# Tuning a helical minibinder against a DUF721 domain

The binder covered a patch of strands and loops on a DUF721 domain-containing protein from Chloroflexota, with a largely nonpolar stretch beside an acidic edge. All structures and binding outcomes here were computed, not measured.

Target sequence: MAQLQITYLLRLGTQERWRRLCQEVAGSRREQFEASCQQAGITQVQIGLVQTLCGELMLVTLNMHEPQQTLRVLVSSERPFDRWLRAQLQAMLGWNMQDVLSDPQPDLIFDWRQ

Starting binder: SKSWRDVPDPRLRRAYRFPPQLVPRYQRMAARGARTGAERRGVRRMAELAREIARTGSVDLMVEFYAIVHELQ

Predicted structure:
């Protein structure tokens, strides 16, 4: 089990577009989203927003079993939903997978469960 | 150790989510996108700030860096 944490600085004025996108993914596009997660081997997605002195951050956490496979699928999938989602991410964040892959990941130094 | 929820100053609480790891990413994005002389000057200032941020860890410099990011986006 592996985890990928991605942080974005939101463009000013885009929080409501993100909230609507997440609502659409949880509602009318839910089955497409779940199928894409299943194909990529993603087991959990969490997205949070936090205000900072530098602006508003979006914190994305992805859990998965095989991180290299997941990244390969996220970059290359030609499913219509995946192409649509990549276009949304690129338009709103300037998302580029090469830049994301170059980000350092936090070292996990403690992990407690019941 | 203290959790970030225990920080008494709201400005410092928000700074715990400060993204120093994003500095190289946003430098690359800005350099690719800069087209005007003013934008290229902004990218040069970002490079100066990135070096000082790496040396000092200054929150004020990070705020300035990301203000330029917002301007160029």
């Amino acid at each position: 089990m592996a985890q990928l944490q991605i942080t974005y600085l939101l463009r000013l004025g885009t929080q409501e577009r993100w909230r609507r996108l997440c609502q659409e993914v949880a509602g009318s596009r839910r089955e497409q989203f779940e199928a894409s997660c299943q194909q990529a081997g993603i087991t959990q997605v969490q997205i949070g927003l936090v205000q900072t002195l530098c602006g508003e951050l979006m914190l994305v956490t992805l859990n998965m079993h095989e991180p290299q496979q997941t990244l390969r699928v996220l970059v290359s999938s030609e499913r219509p939903f995946d192409r649509w989602l990549r276009a949304q991410l690129q338009a709103m964040l300037g998302w580029n997978m090469q830049d994301v892959l170059s980000d350092p990941q936090p070292d996990l130094i403690f992990d407690w469960r019941q | 150790s203290k959790s970030w929820r225990d920080v008494p100053d709201p400005r410092l609480r928000r700074a715990y989510r400060f993204p120093p790891q994003l500095v190289p990413r946003y430098q690359r994005m800005a350099a690719r996108g800069a087209r005007t002389g003013a934008e290229r000057r902004g990218v040069r200032r970002m490079a100066e700030l990135a070096r000082e941020i790496a040396r000092t860890g200054s929150v004020d410099l990070m705020v300035e860096f990301y203000a330029i990011v917002h301007e160029l986006q």

Initially, the binder's first helix ran from target V50, C54 and L57, past the strand carrying target T7 and L9, to target D99 and D103. Its third helix met target L9, L12, L53 and C54. Below, target residues are labelled as such, and all others belong to the binder. Each mutant was built from and compared with the incumbent, the best design up to that point.

## 1. R28D, R32Y and Q73F

Together, R28D, R32Y and Q73F were predicted to weaken binding greatly. Both arginines had formed salt bridges with target D99, while Q73 had rested against target R11. The mutant could not be placed reliably, but removing two positive charges and adding a negative one plausibly suited the acidic edge poorly.

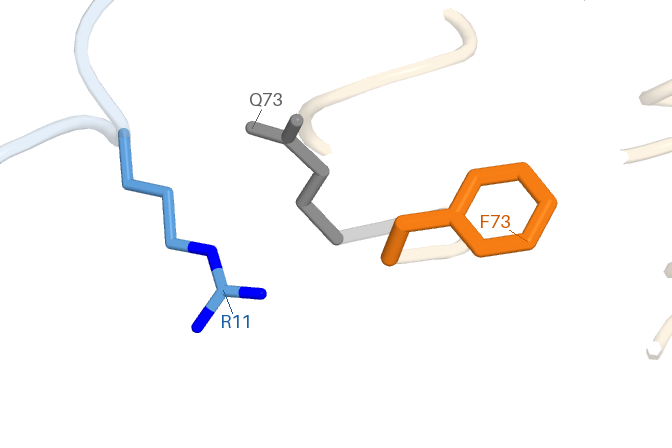
Q73F near target R11, overlaid on the earlier pose, with the old side chain gray, the new one orange and target residues blue. Dashes in these pictures mark polar contacts in a single prediction; a bond that most other predictions lack is treated as absent in the text.

## 2. R11Q, Y66L and H70F

The calculation strongly disfavored R11Q, Y66L and H70F. R11 had no steady partner, but Y66 had lain against target L9 and C54, and H70 had touched target L9 and L12 while hydrogen-bonding to the target C54 backbone. No dependable pose emerged. Phenylalanine cannot make that bond, which may have contributed.

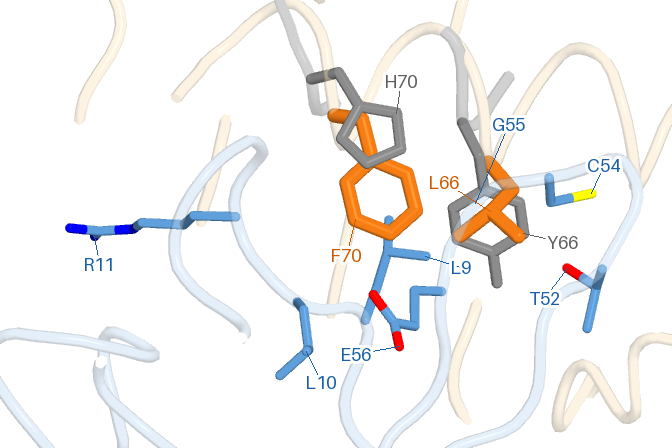
H70F and Y66L near target L9, C54 and G55, overlaid on the earlier pose.

## 3. Q21L and L22K

With Q21L and L22K, the modelled interaction got weaker. Q21 had touched target P104, and L22 had leaned on target T7. The new arrangement was uncertain, although lysine may have been a poor substitute for leucine's compact nonpolar surface.

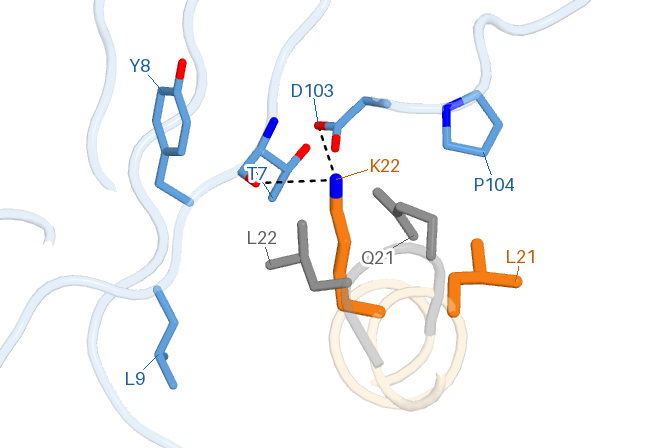
L22K and Q21L near target T7, D103 and P104.

## 4. R17M, R32K and V63L

R17M, R32K and V63L were predicted to weaken binding. The original residues had met target V50, D99 and L53, respectively. Lysine kept the charge and leucine stayed nonpolar, yet the mutant had no trustworthy pose, leaving the cause unresolved.

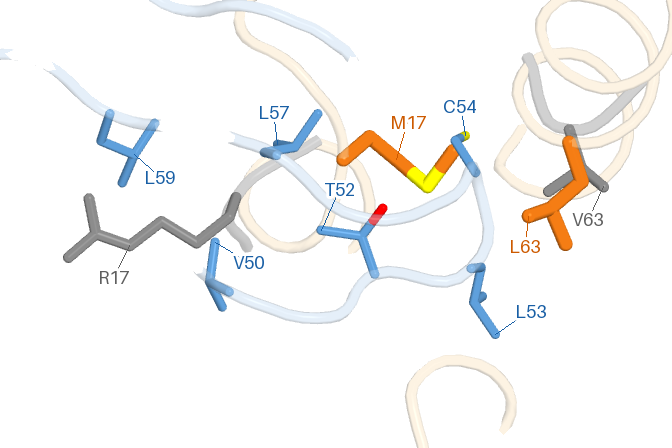
R17M and V63L near target V50 and L53, overlaid on the earlier pose.

## 5. Q21R, Y26F and Q73I

The modelled interaction became much weaker with Q21R, Y26F and Q73I. Q21 and Q73 had contacted target P104 and R11, while Y26 had touched target L9 and hydrogen-bonded to its backbone. Losing the tyrosine hydroxyl was one possible cause, but the new contacts could not be established.

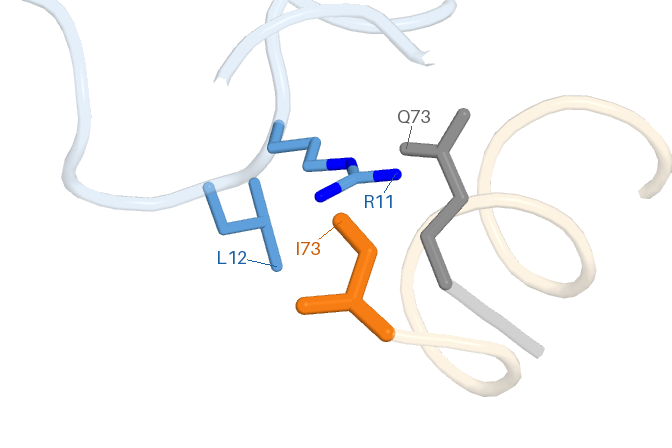
Q73I near target R11 and L12, overlaid on the earlier pose.

## 6. L22E, R28E and R32K

L22E, R28E and R32K were heavily disfavored by the calculation. They replaced the leucine against target T7 and both arginines paired with target D99. The mutant's placement was unclear, but two added carboxylates near an acidic surface suggested repulsion. The starting design was still the incumbent.

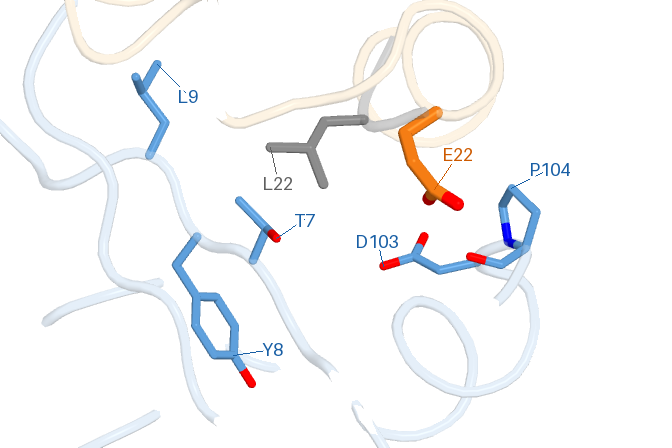
L22E near target T7 and D103, overlaid on the earlier pose.

## 7. F18L and M62Q

F18L and M62Q were predicted to strengthen binding. Where F18 had contacted target C54, leucine reached target T52, C54 and L57, perhaps because its branched shape fitted better. Position 62 only grazed target C54 before and after.

Elsewhere, R25 gained a hydrogen bond to the target V100 backbone, Y26 met target Y8 and M29 met target D99, while V69 left target L9. Both mutations were carried forward, their separate contributions unknown.

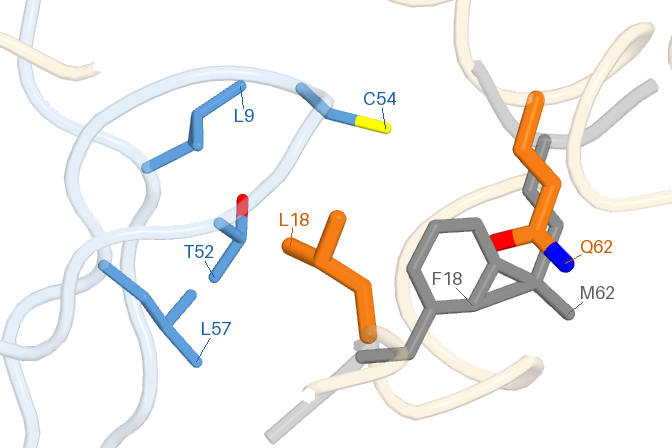
F18L and M62Q near target T52, C54 and L57.

## 8. V7L and P19L

Adding V7L and P19L made the modelled interaction much weaker. V7, in a loop, had no steady target contact, and P19 only brushed target T7 and L57. Those sparse contacts did not explain the result, and the mutant gave no reliable structure of the complex.

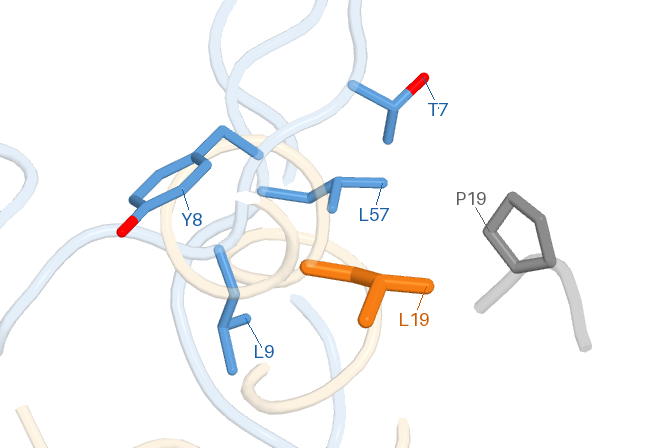
P19L near target T7 and L57, overlaid on the earlier pose.

## 9. R14E, P19L and G33A

The calculation strongly favored R14E, P19L and G33A. Leucine 19 settled against target C54 and L57, plausibly filling nonpolar space that proline had hardly reached. R14 had touched target L53 and G33 had skimmed target W95, but neither replacement kept a steady contact. Alanine may instead have stabilized the helix.

The binder shifted. R11 now touched target V50 and hydrogen-bonded to the target L49 backbone, and L12 met target T52. Y16 left target V50 and L57, and L18 left target C54. This mutant became the incumbent. Since P19L also appeared in mutant 8, its value evidently depended on its companions, or V7L had masked it.

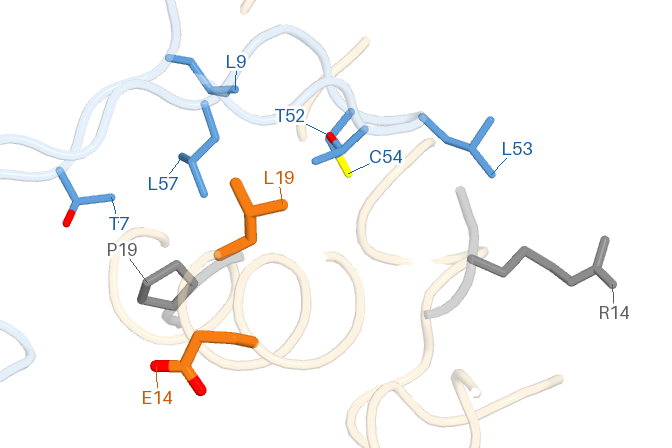
P19L and R14E near target L53, C54 and L57.

## 10. Y16M, R32N and Q62W

Y16M, R32N and Q62W were predicted to weaken binding sharply. Y16 had rested on target T52 and hydrogen-bonded to the target L53 backbone, R32 had paired with target D99, and Q62 had been at the fringe of target C54. The pose was uncertain, but methionine lacks the hydroxyl and asparagine the charge that had suited those sites.

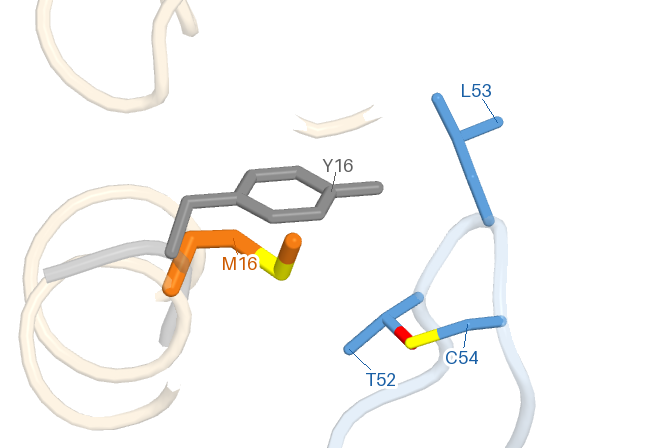
Y16M near target T52, L53 and C54.

## 11. Y16V and V63F

Under Y16V and V63F, the modelled interaction got far weaker. The short valine lost the bond to the target L53 backbone and scarcely reached target T52, while F63 kept valine's contact with target L53.

The binder moved, separating R11 from target L49 and V50, and L19 from target L57. New contacts, including a backbone hydrogen bond between R5 and target I47, apparently did not compensate. Y16 may have helped hold the helix in place, though the bulkier F63 could also have displaced it.

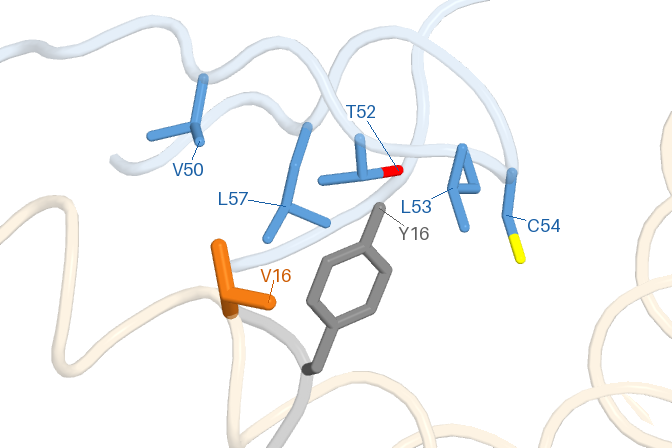
Y16V near target T52, L53 and C54.

## 12. D6E, P20A and Q62M

D6E, P20A and Q62M left predicted binding essentially unchanged. Positions 6 and 20 made no steady target contact in either form, and methionine 62 was as marginal to target C54 as glutamine. Y16 gained target C54 and L18 gained target T7 and L57, but R25 lost its bond to target T7 and its contacts with target Y8 and W95. These changes may have cancelled out, and the incumbent stayed.

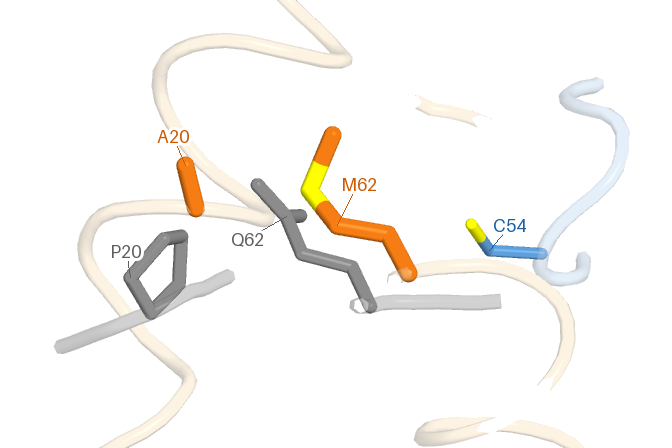
Q62M and P20A, with target C54.

## 13. L18S and L19V

The pair L18S and L19V was strongly disfavored by the calculation. L18 had only grazed target L59, and serine similarly grazed target T7 and L57. Valine 19 still contacted target C54 and L57. Farther away, R11 lost target L49 and V50, and L12 lost target T52, although Y26 and M29 gained target Y8 and Q73 gained target W95. The smaller side chains may have supported the start of the helix less well.

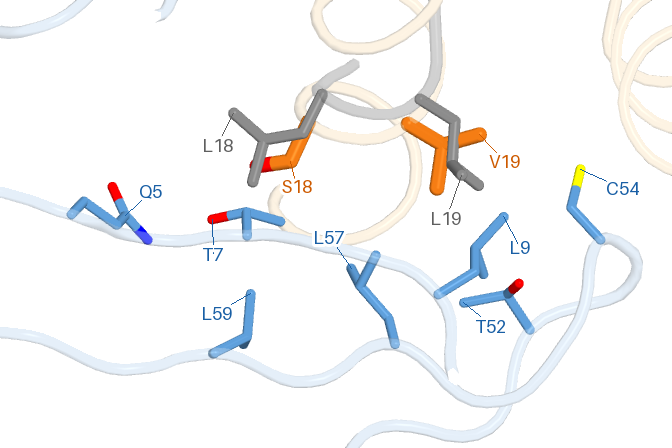
L19V and L18S near target T7, C54, L57 and L59.

## 14. Q21N and M29I

A large weakening of binding was predicted for Q21N and M29I. Q21 no longer had a steady partner, whereas M29 had lain against target W95. Branched isoleucine may have followed that ring less easily than flexible methionine, but there was no reliable pose to check this against.

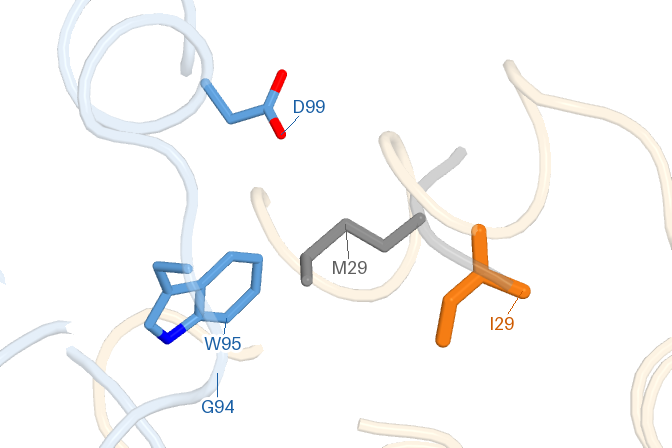
M29I near target G94, W95 and D99, overlaid on the earlier pose.

## 15. A15V, R25E and Y66L

The modelled interaction weakened greatly with A15V, R25E and Y66L. A15 had touched target V50, and Y66 target L9 and C54. R25 had hydrogen-bonded to the target T7 backbone, lain along target Y8 and W95, and formed a salt bridge with target D103. The mutant's position was unresolved, but reversing that charge was a likely liability.

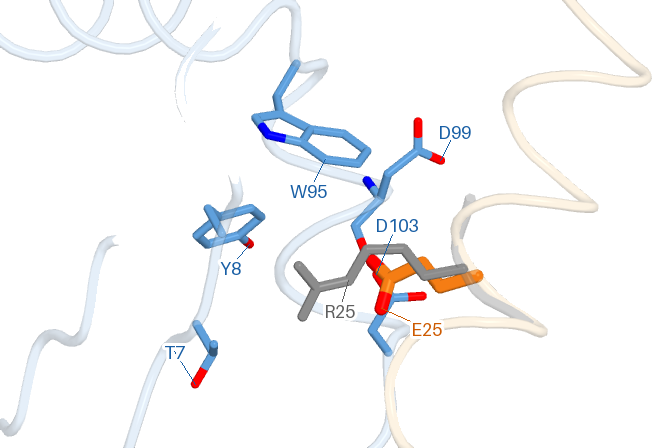
R25E near target T7, Y8, W95 and D103, overlaid on the earlier pose.

## 16. Y16L and Y66R

The calculation came out heavily against Y16L and Y66R, and offered no dependable pose. Leucine could not reproduce the side-chain hydrogen bond from Y16 to the target L53 backbone. Arginine put a charge where an aromatic ring had covered target L9 and C54. Either change could have been responsible.

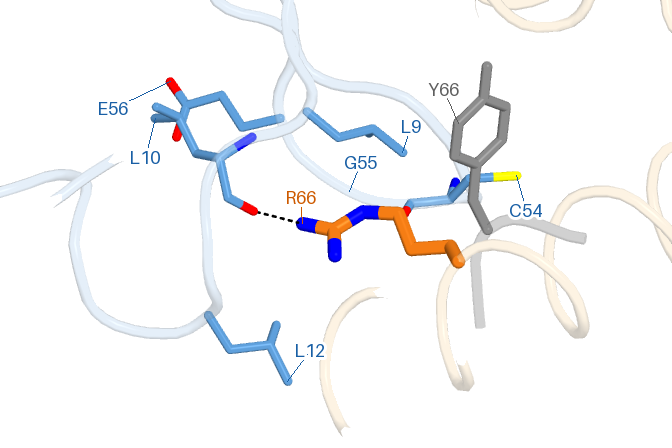
Y66R near target L9, L12 and C54.

## 17. M29D and Y66V

M29D and Y66V were predicted to weaken binding substantially. In place of methionine's contact with target W95, aspartate sat close to the like charge of target D99, suggesting repulsion. Valine 66 still touched target L9 and C54, with less surface to offer than tyrosine. L22 gained target Y8, but R11 lost target V50, L19 lost target C54, and R25 lost target W95.

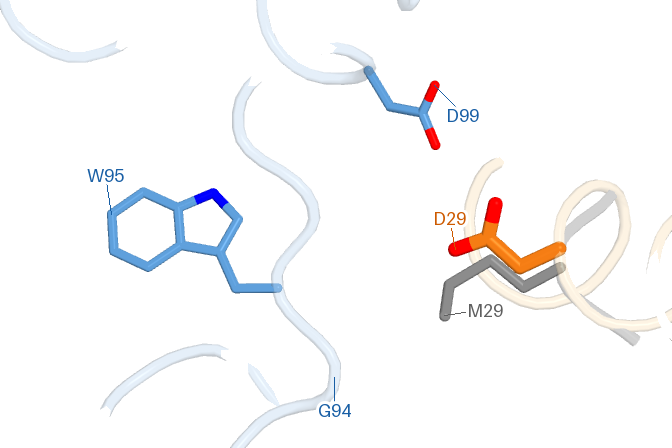
M29D near target W95 and D99.

## What the predictions favor for this target

Mutant 9 was the best design overall, predicted to bind far more strongly than the start and modelled with a confident interface. It carried R14E, F18L, P19L, G33A and M62Q.

Final binder: SKSWRDVPDPRLREAYRLLPQLVPRYQRMAARAARTGAERRGVRRMAELAREIARTGSVDLQVEFYAIVHELQ

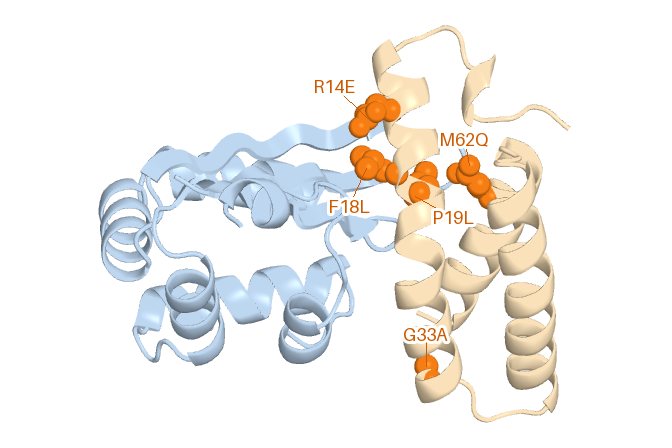
The whole final complex, with the target pale blue, the binder pale orange and side chains that differ from the start as orange spheres.

Because mutations always came in groups, preferences at single positions remain inferences. Along the nonpolar stretch, the predictions favored leucines at 18 and 19, with L19 against target C54 and L57, and retained L22 against target T7, M29 against target W95, V63 against target L53 and aromatic Y66 over target L9 and C54.

The favored design also reached the target's exposed backbone, with R11, Y16, R25, Y26 and H70 hydrogen-bonding to target L49, L53, T7, L9 and C54, respectively. At the acidic edge it kept arginines, R25 and R28 pairing with target D103 and R32 with target D99. Positions 6 and 20 appeared tolerant, as did glutamine or methionine at 62.

The calculations argued against acidic residues at 22, 25, 28 or 29, against shrinking both leucines at 18 and 19, and against giving up the tyrosines at 16, 26 and 66.